Fitting an antibody to a helix-turn-helix regulator

The starting design is an antibody Fv, modelled against the C-terminal region of a helix-turn-helix transcriptional regulator from Carnobacterium. Structures and binding effects alike are computed, not measured, and may be mistaken.

Target sequence: MTTFDRIKKLADEHKISIAELERKLEFGNGIIRRWDKQNPASDKIVKVANFFDVTTDYLLGREADNKELTENDLSVLFRLNTDGLSEDKKKKVKEEMTRFMKYVIEDLKDDD

Starting design: VH: DVQLQESGPSLVKPSQTLSLTCSVTGDSISSGPWSWIRKFPGNRLEYMGFVYPDGSTYYNPSLKSRISITRDTSKNQYYLDLNSVTTEDTATYYCANFFLRYWGQGTLVTVSA VL: DIVLTQSPATLSVTPGNSVSLSCRASQSVASFLHWYQQKSHESPRLLIKYASRRLSGIPSRFSGSGSGTDFTLSINSVETEDFGMYFCQQMTFLHRTFGGGTKLEIK

Predicted structure:
């Protein structure tokens, strides 16, 4: 479930369209739609969170997203670092990635 | 809070080993991995490598044959050794934590005959 | 190595105006891009981690955006204390690379 999906759900609950939300917040057309594939700018996600009276963590799905983000991030990082390698080399990279990702997960939980 | 401080010589002759110490306070070096970075004249930053709590390391491939990063948990310090230096190793050297959130003040090391 | 290209190399701005600094990666780094400020005679200061996560204590006029290969650091209403060097840095795995930097200077 993306940040766009969460905002779309809130907008539907409040009986406004994404386009109406963008106008009320003085965003450019289609800005919120990009958040199905891109991370939102911090200043813009805060404006949306304030409009719906929710936290930015809720919109970003961090309570549930830590697990999803980690799995997607591991898959992307694995592909970035293993393309073109033999299976033996891929196994070594996976072992190092497991260790590396333990620290990334801790850093993602530490927002301060 | 966490503080890091580099120490060591400011002048090293070519072909010698550059040796630096990072002293960490406010956290145990066993809590995570710790890094070395350097900044060349002209504002180019280069990541050098890190040491895990168990003593295993990662090194920048460009430095692999010359670099060693070690630690001493009893002193809460970790170390950089860079062998066979040339004038191209003249830089400001920084220690930092794994995620480069906390940095030392940096120490300029000049390699000159 | 993943090459990070920052532009412009130098950006002259009058305090009170807003600016955007660009960082482009030679291949996707997903959201694993971080922004640093470094003033003269100081150590780098982490501003934004994971493309858009501003650290505690960093003024709200700083924001980051982008993913994949194109990233932006925005500074709304630049203050005199903001002048200095800005670096992007990627951490997709064990090796890290830095951009060449953008110098933000008073116009």
């Amino acid at each position: 479930m993306t940040t766009f999906d969460r905002i779309k759900k809130l907008a539907d609950e409040h009986k406004i369209s994404i386009a109406e939300l963008e106008r009320k917040l003085e965003f450019g057309n289609g800005i919120i739609r990009r958040w199905d594939k891109q991370n939102p700018a911090s200043d813009k996600i805060v404006k949306v969170a304030n409009f719906f009276d929710v936290t930015t963590d809720y919109l970003l799905g961090r309570e549930a997203d830590n697990k999803e983000l980690t799995e997607n991030d591991l898959s992307v990082l694995f592909r970035l670092n293993t393309d073109g390698l033999s299976e033996d080399k891929k196994k070594k990279v996976k072992e190092e990635m497991t260790r590396f990702m333990k620290y990334v997960i801790e850093d993602l939980k530490d927002d301060d | 809070d966490v503080q890091l401080q580099e120490s060591g010589p400011s002048l090293v002759k070519p072909s010698q080993t550059l040796s630096l110490t990072c002293s960490v306070t406010g956290d145990s070096i066993s809590s995570g991995p710790w890094s070395w970075i350097r900044k060349f004249p002209g504002n180019r930053l280069e990541y050098m490598g890190f040491v895990y709590p168990d003593g295993s390391t990662y090194y920048n491939p460009s430095l692999k044959s010359r670099i060693s990063i070690t630690r001493d948990t009893s002193k809460n310090q970790y170390y950089l050794d860079l062998n066979s230096v040339t004038t191209e190793d003249t830089a400001t050297y920084y220690c930092a934590n794994f995620f480069l959130r906390y940095w030392g003040q940096g120490t300029l090391v000049t390699v000159s005959a | 190595d993943i090459v990070l290209t920052q532009s412009p190399a130098t950006l002259s701005v009058t305090p009170g105006n807003s600016v955007s600094l660009s960082c482009r990666a030679s291949q996707s780094v997903a959201s694993f891009l971080h922004w640093y400020q470094q003033k003269s005679h100081e150590s780098p200061r982490l501003l934004i981690k994971y493309a858009s996560r501003r650290l505690s204590g960093i003024p709200s006029r700083f924001s980051g955006s982008g993913s994949g290969t194109d990233f932006t650091l925005s500074i709304n209403s630049v203050e005199t204390e903001d002048f200095g060097m800005y670096f992007c840095q990627q951490m997709t795995f064990l090796h890290r690379t830095f951009g060449g930097g953008t110098k933000l200077e008073i116009k």

Numbering runs sequentially along each chain. The heavy chain meets a target helix at R99, F100, Y103, V104 and D107. The light chain shares that helix and also reaches target D73, L77, N81 and the acidic tail. Each variant is made from, and compared with, the best design so far.

1. Q: What do heavy-chain Y52->N and light-chain S52->A do? A: The modelled interaction gets weaker, so neither stays. Heavy-chain Y52 lies against target R99 and Y103, which asparagine only grazes, and the pose shifts. Light-chain position 52 has no steady contact either way, making the lost ring the likelier cause.

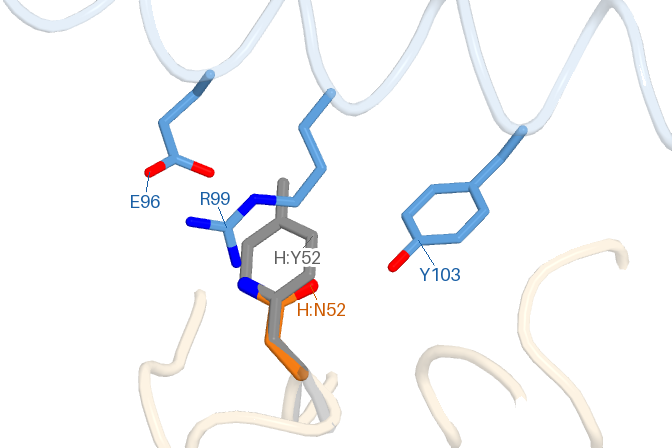
Heavy-chain Y52->N near target E96, R99 and Y103, with the old side chain gray, the new one orange and the target blue. Throughout, dashed lines are the polar contacts of just the one model drawn; the text counts only contacts that most of the models share.

2. Q: How does heavy-chain F99->L fare with light-chain Y50->H? A: The pair is predicted to impair binding. Originally, heavy-chain F99 covers target Y103, V104 and D107, while light-chain Y50 hydrogen-bonds to D107 and touches L108. The variant has no reliable pose, leaving the cause unresolved.

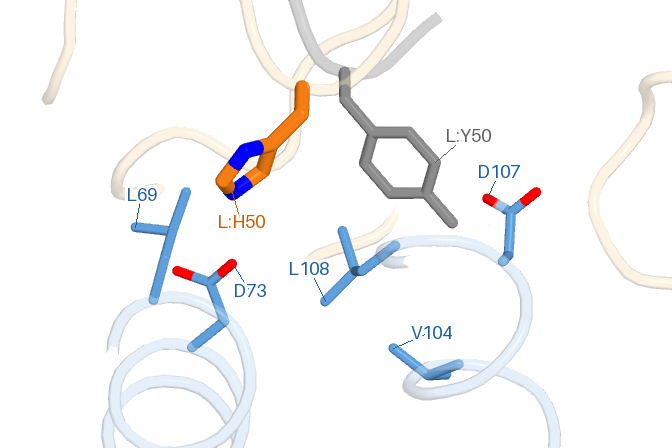
Light-chain Y50->H near target V104, D107 and L108.

3. Q: What about heavy-chain P33->Y with light-chain Y50->S and S52->R? A: The predicted effect is strongly negative. The swaps replace a compact proline against target Y103 and remove the ring beside D107. Either might hurt, but the model cannot place this variant with confidence.

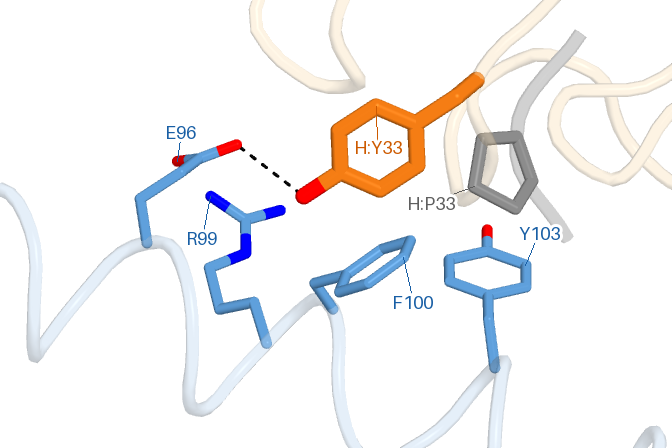
Heavy-chain P33->Y near target R99, F100 and Y103.

4. Q: What follows from light-chain T92->S and L94->N in CDR-L3? A: Predicted binding is about unchanged, and the starting design stays. Serine keeps target L77 but loses L80, and asparagine gives up F100. New light-chain contacts with target V104 and L108 may compensate.

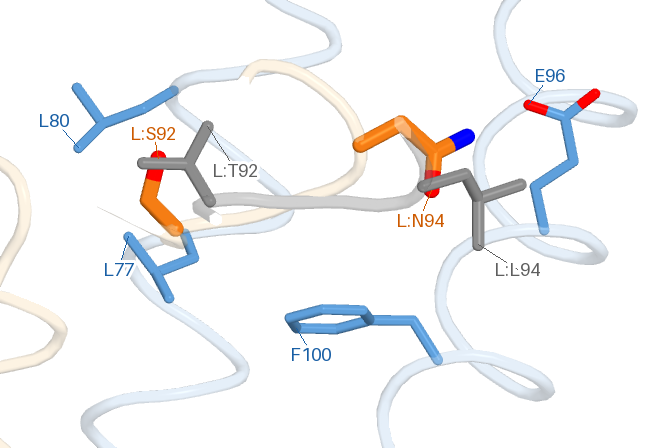
Light-chain T92->S and L94->N near target L77, L80, E96 and F100.

5. Q: What happens with heavy-chain S31->T plus light-chain A30->L and S31->F? A: The modelled interaction gets stronger, making this the best design so far. Two small CDR-L1 residues had little contact. Now light-chain L30 rests on target D73, V76 and L77, and F31 on K67 and L69. Heavy-chain position 31 still only brushes Y103, so the added hydrophobic coverage from CDR-L1 probably explains the gain.

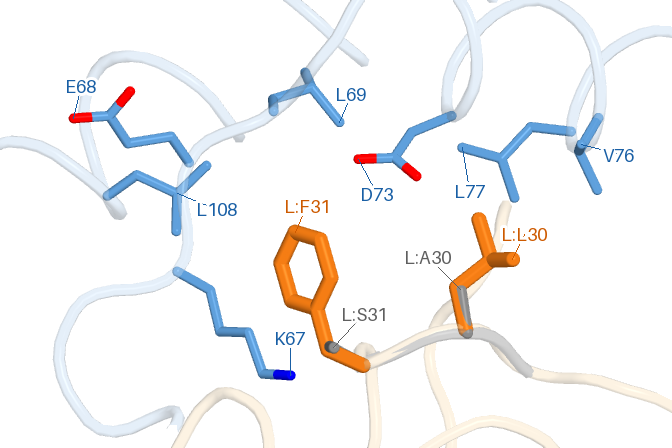
Light-chain A30->L and S31->F near target K67, L69, D73, V76 and L77.

6. Q: What does heavy-chain Y52->V do alone? A: It is predicted to diminish binding sharply. In the current pose, tyrosine hydrogen-bonds to target E96 and packs against E96, R99 and Y103, whereas valine scarcely reaches Y103. Heavy-chain D54 and S56 also lose their salt bridge and hydrogen bond to R99, suggesting that the ring supports this whole CDR-H2 network.

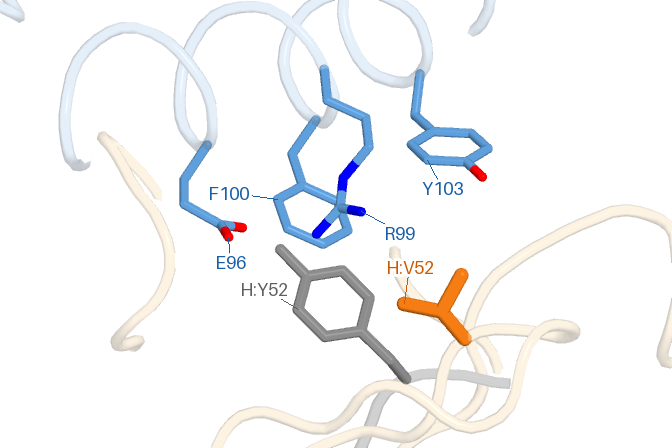
Heavy-chain Y52->V near target E96, R99 and Y103.

7. Q: And light-chain F31->N? A: The predicted effect is negative, so phenylalanine stays. The smaller, polar asparagine loses target K67 and L69 and finds no steady partner. This single swap supports the idea that a large nonpolar surface suits this target loop.

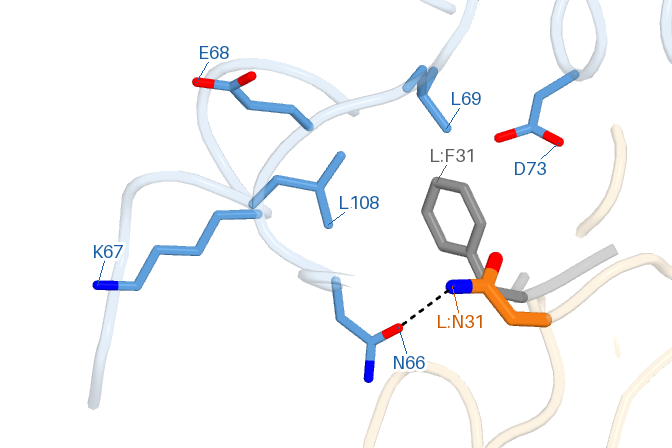
Light-chain F31->N near target K67, E68 and L69.

8. Q: How does light-chain L55->V turn out? A: The predicted effect is neutral, and leucine stays. Valine turns a glancing contact with target D112 into packing, but a hydrocarbon probably gains little from a charged terminal residue.

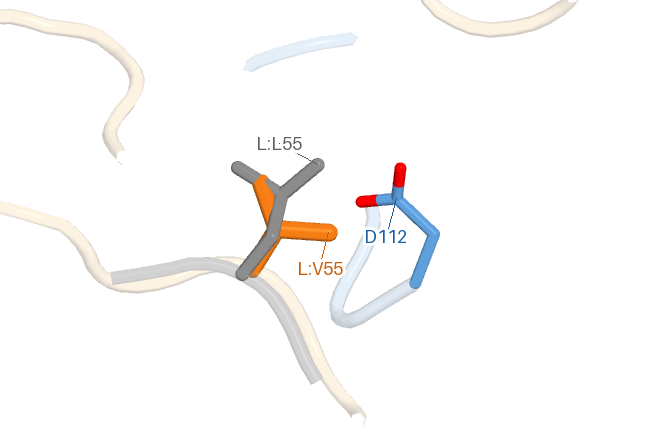
Light-chain L55->V beside target D112.

9. Q: What comes of light-chain Y50->D, F93->N and L94->Y? A: Together they are predicted to impair binding severely, and no dependable pose emerges. Light-chain F93 had spanned target N81, V93, E96, M97 and F100, with L94 alongside. Losing that ring could be costly, as could putting an acid near target D107, but the effects cannot be separated.

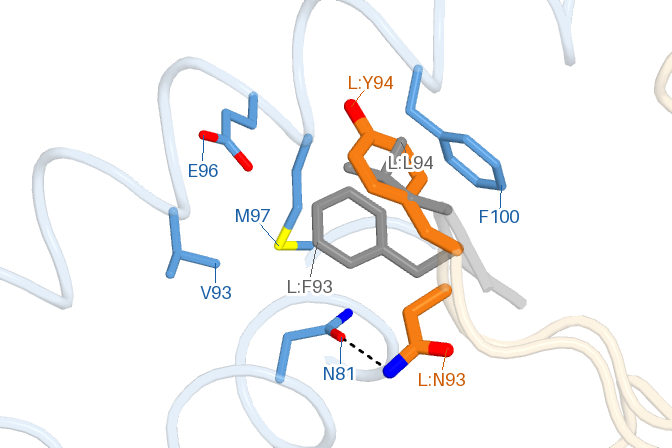
Light-chain F93->N and L94->Y near target N81, E96, M97 and F100.

10. Q: What does the framework swap light-chain K49->R change? A: The modelled interaction holds about level, so lysine stays. Both positive side chains form a salt bridge with target D107 and hydrogen-bond to its backbone. Arginine also reaches the D110 backbone, but nearby packing on V104 and L108 is lost.

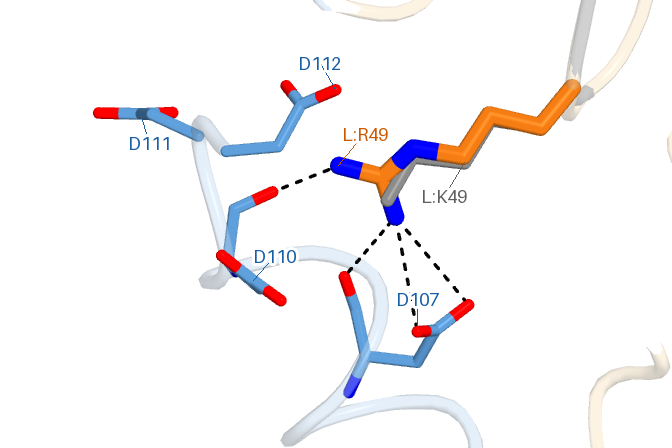
Light-chain K49->R near target D107 and D110.

11. Q: What if light-chain K49->D comes with R53->K? A: The pair is predicted to diminish binding. Aspartate faces target D107 with the same charge, and lysine loses arginine's packing and backbone hydrogen bond at L108. Heavy-chain R101 picks up a salt bridge to D107, apparently too little to offset the likely repulsion and lost contacts.

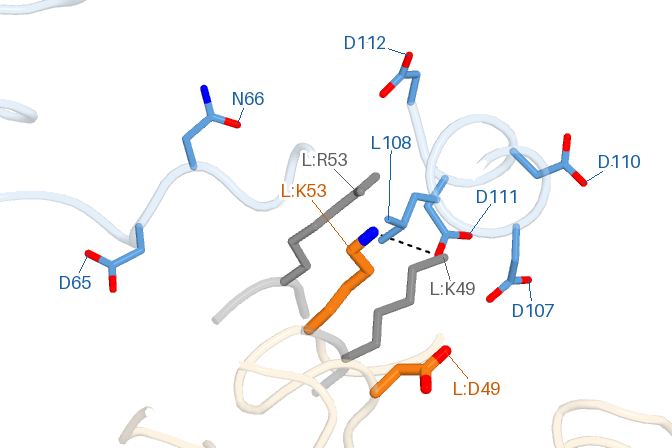
Light-chain K49->D and R53->K near target D107, L108 and D111.

12. Q: Where does heavy-chain P33->V lead? A: Predicted binding hardly moves, and proline stays. Both residues are compact and nonpolar, and both sit against target Y103.

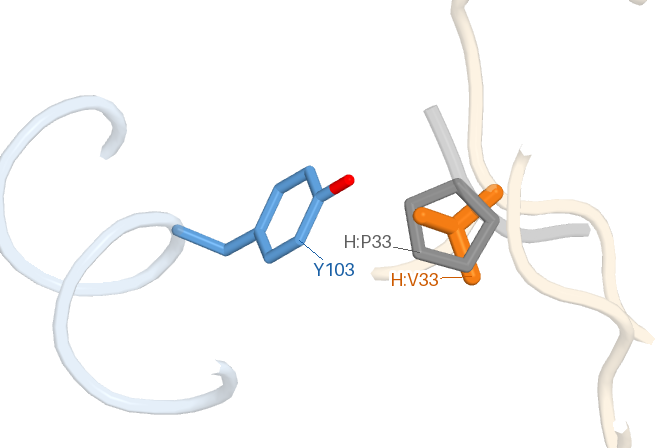
Heavy-chain P33->V beside target Y103.

13. Q: What is the effect of light-chain Y50->K? A: The modelled interaction gets much weaker. Lysine keeps target L108 and forms a salt bridge with D111, but loses V104 and D107. Light-chain K49 and R53 also lose backbone hydrogen bonds. Charge pairing with the tail seems a poor substitute for tyrosine's fit against the helix.

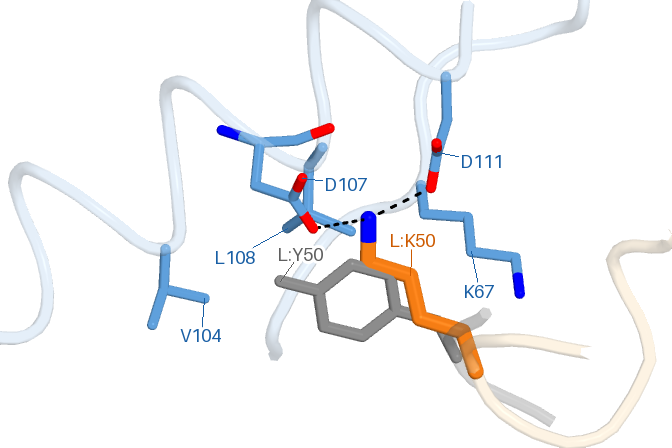
Light-chain Y50->K near target V104, D107, L108 and D111.

14. Q: How about heavy-chain S56->I and F98->L with light-chain R96->M? A: The predicted effect is roughly nil, and none is kept. Isoleucine forfeits the hydrogen bond to target R99, leucine preserves packing on F100 and Y103, and methionine settles against F100. Gains and losses may cancel.

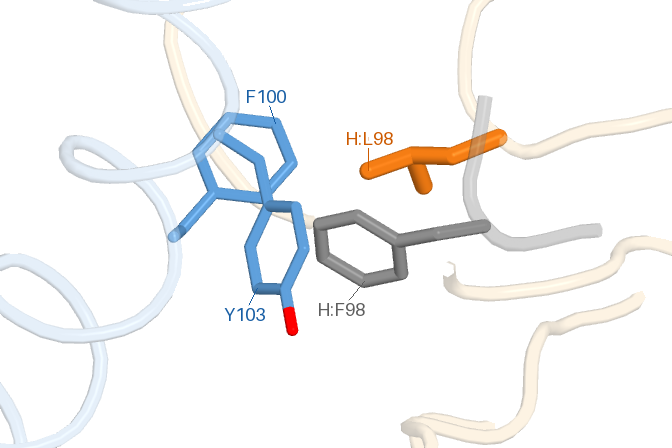
Heavy-chain F98->L near target F100 and Y103.

15. Q: What do light-chain F32->L and L94->P bring? A: They are predicted to boost binding and join the best design so far. Their own contacts do not explain it: position 32 loosens on target L69 and L77, and position 94 on E96 and F100. The benefit may be indirect, since heavy-chain F50 now meets F100, light-chain F31 reaches L108, and the light-chain Y50 backbone hydrogen-bonds to N66. The light-chain K49 salt bridge to D107 is lost.

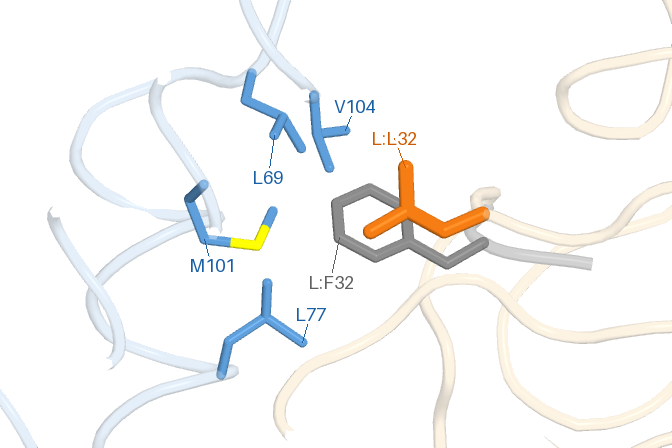
Light-chain F32->L near target L69, L77, M101 and V104.

16. Q: What happens with light-chain T92->A? A: It is predicted to improve binding and is carried forward. Threonine packed against target L77, while alanine only skims L77, N81, M97, F100 and M101. Light-chain L32, F93 and P94 gain packing on L69, N81 and F100 respectively, although F93 loses E96 and F100. A smaller side chain may let its neighbours settle.

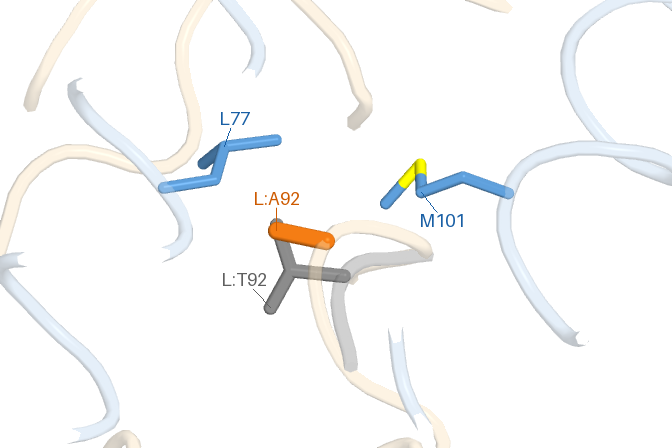
Light-chain T92->A near target L77 and M101.

17. Q: What does heavy-chain F99->M do in CDR-H3? A: The modelled interaction stays much the same, so phenylalanine remains. Flexible, nonpolar methionine keeps target Y103 and D107 and adds V104. Elsewhere, light-chain K49 regains its D107 salt bridge while hydrogen bonds to the tail disappear.

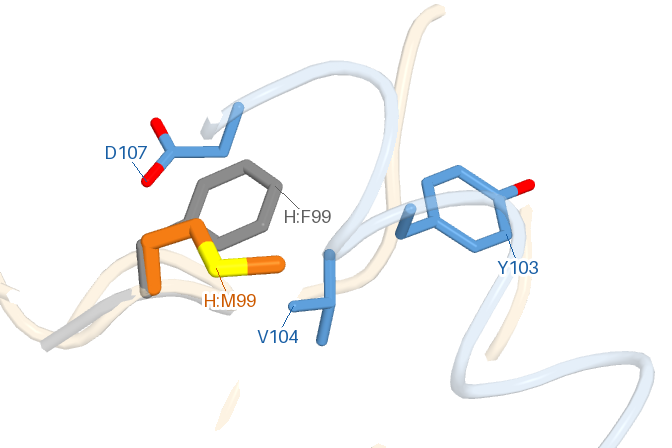
Heavy-chain F99->M near target Y103, V104 and D107.

18. Q: How do light-chain L32->Y, Y50->W and L55->M fare? A: The predicted effect is strongly negative. The new tyrosine trades target L69 for D73, L77, M101 and V104, and methionine packs against D112. Tryptophan keeps the helix packing but loses the D107 hydrogen bond, and light-chain positions 50, 52 and 53 all let go of target N66. Bulkier rings may disrupt that polar network, though no swap is isolated.

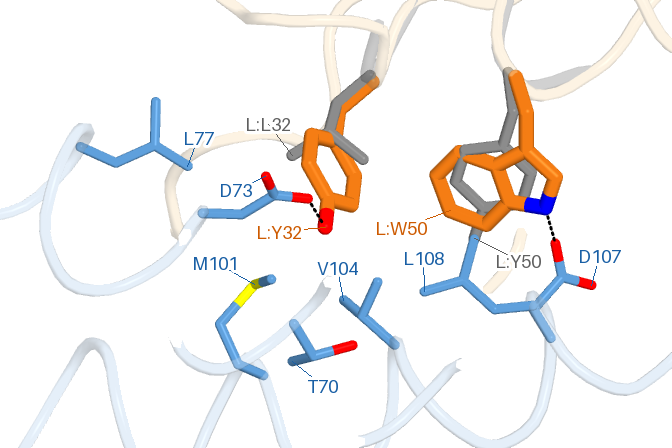
Light-chain L32->Y and Y50->W near target D73, L77, V104, D107 and L108.

The best design overall is variant 16, with a confidently modelled interface and far stronger predicted binding than the start. It carries heavy-chain S31->T and light-chain A30->L, S31->F, F32->L, T92->A and L94->P.

Final design: VH: DVQLQESGPSLVKPSQTLSLTCSVTGDSISTGPWSWIRKFPGNRLEYMGFVYPDGSTYYNPSLKSRISITRDTSKNQYYLDLNSVTTEDTATYYCANFFLRYWGQGTLVTVSA VL: DIVLTQSPATLSVTPGNSVSLSCRASQSVLFLLHWYQQKSHESPRLLIKYASRRLSGIPSRFSGSGSGTDFTLSINSVETEDFGMYFCQQMAFPHRTFGGGTKLEIK

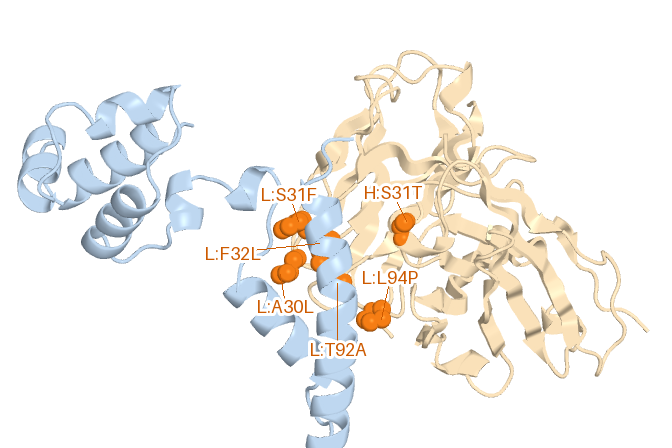
The final complex, with the target pale blue, the binder pale orange and the side chains that differ from the start as orange spheres.

For this target, the predictions favor two tyrosines along the helix from E96 to L108. Heavy-chain Y52 covers target R99 and Y103, with D54 and S56 supplying polar partners for R99. Light-chain Y50 covers V104 and L108 and hydrogen-bonds to D107. Every variant replacing either tyrosine fares worse. Nonpolar side chains at heavy-chain 33, 98 and 99 complete the packing around target F100 and Y103, with some latitude in shape.

On the target's neighbouring loop and helix, around L69 and L77, the predictions favor large hydrophobic residues at light-chain 30 and 31. They also favor a small alanine at light-chain 92, and leucine at 32 paired with proline at 94. Light-chain F93 covers target N81 and M97, while S52 and R53 hydrogen-bond to N66.

The predictions argue against acids beside target D107, trading helix packing for a salt bridge to the tail, and enlarging light-chain 32 and 50 together.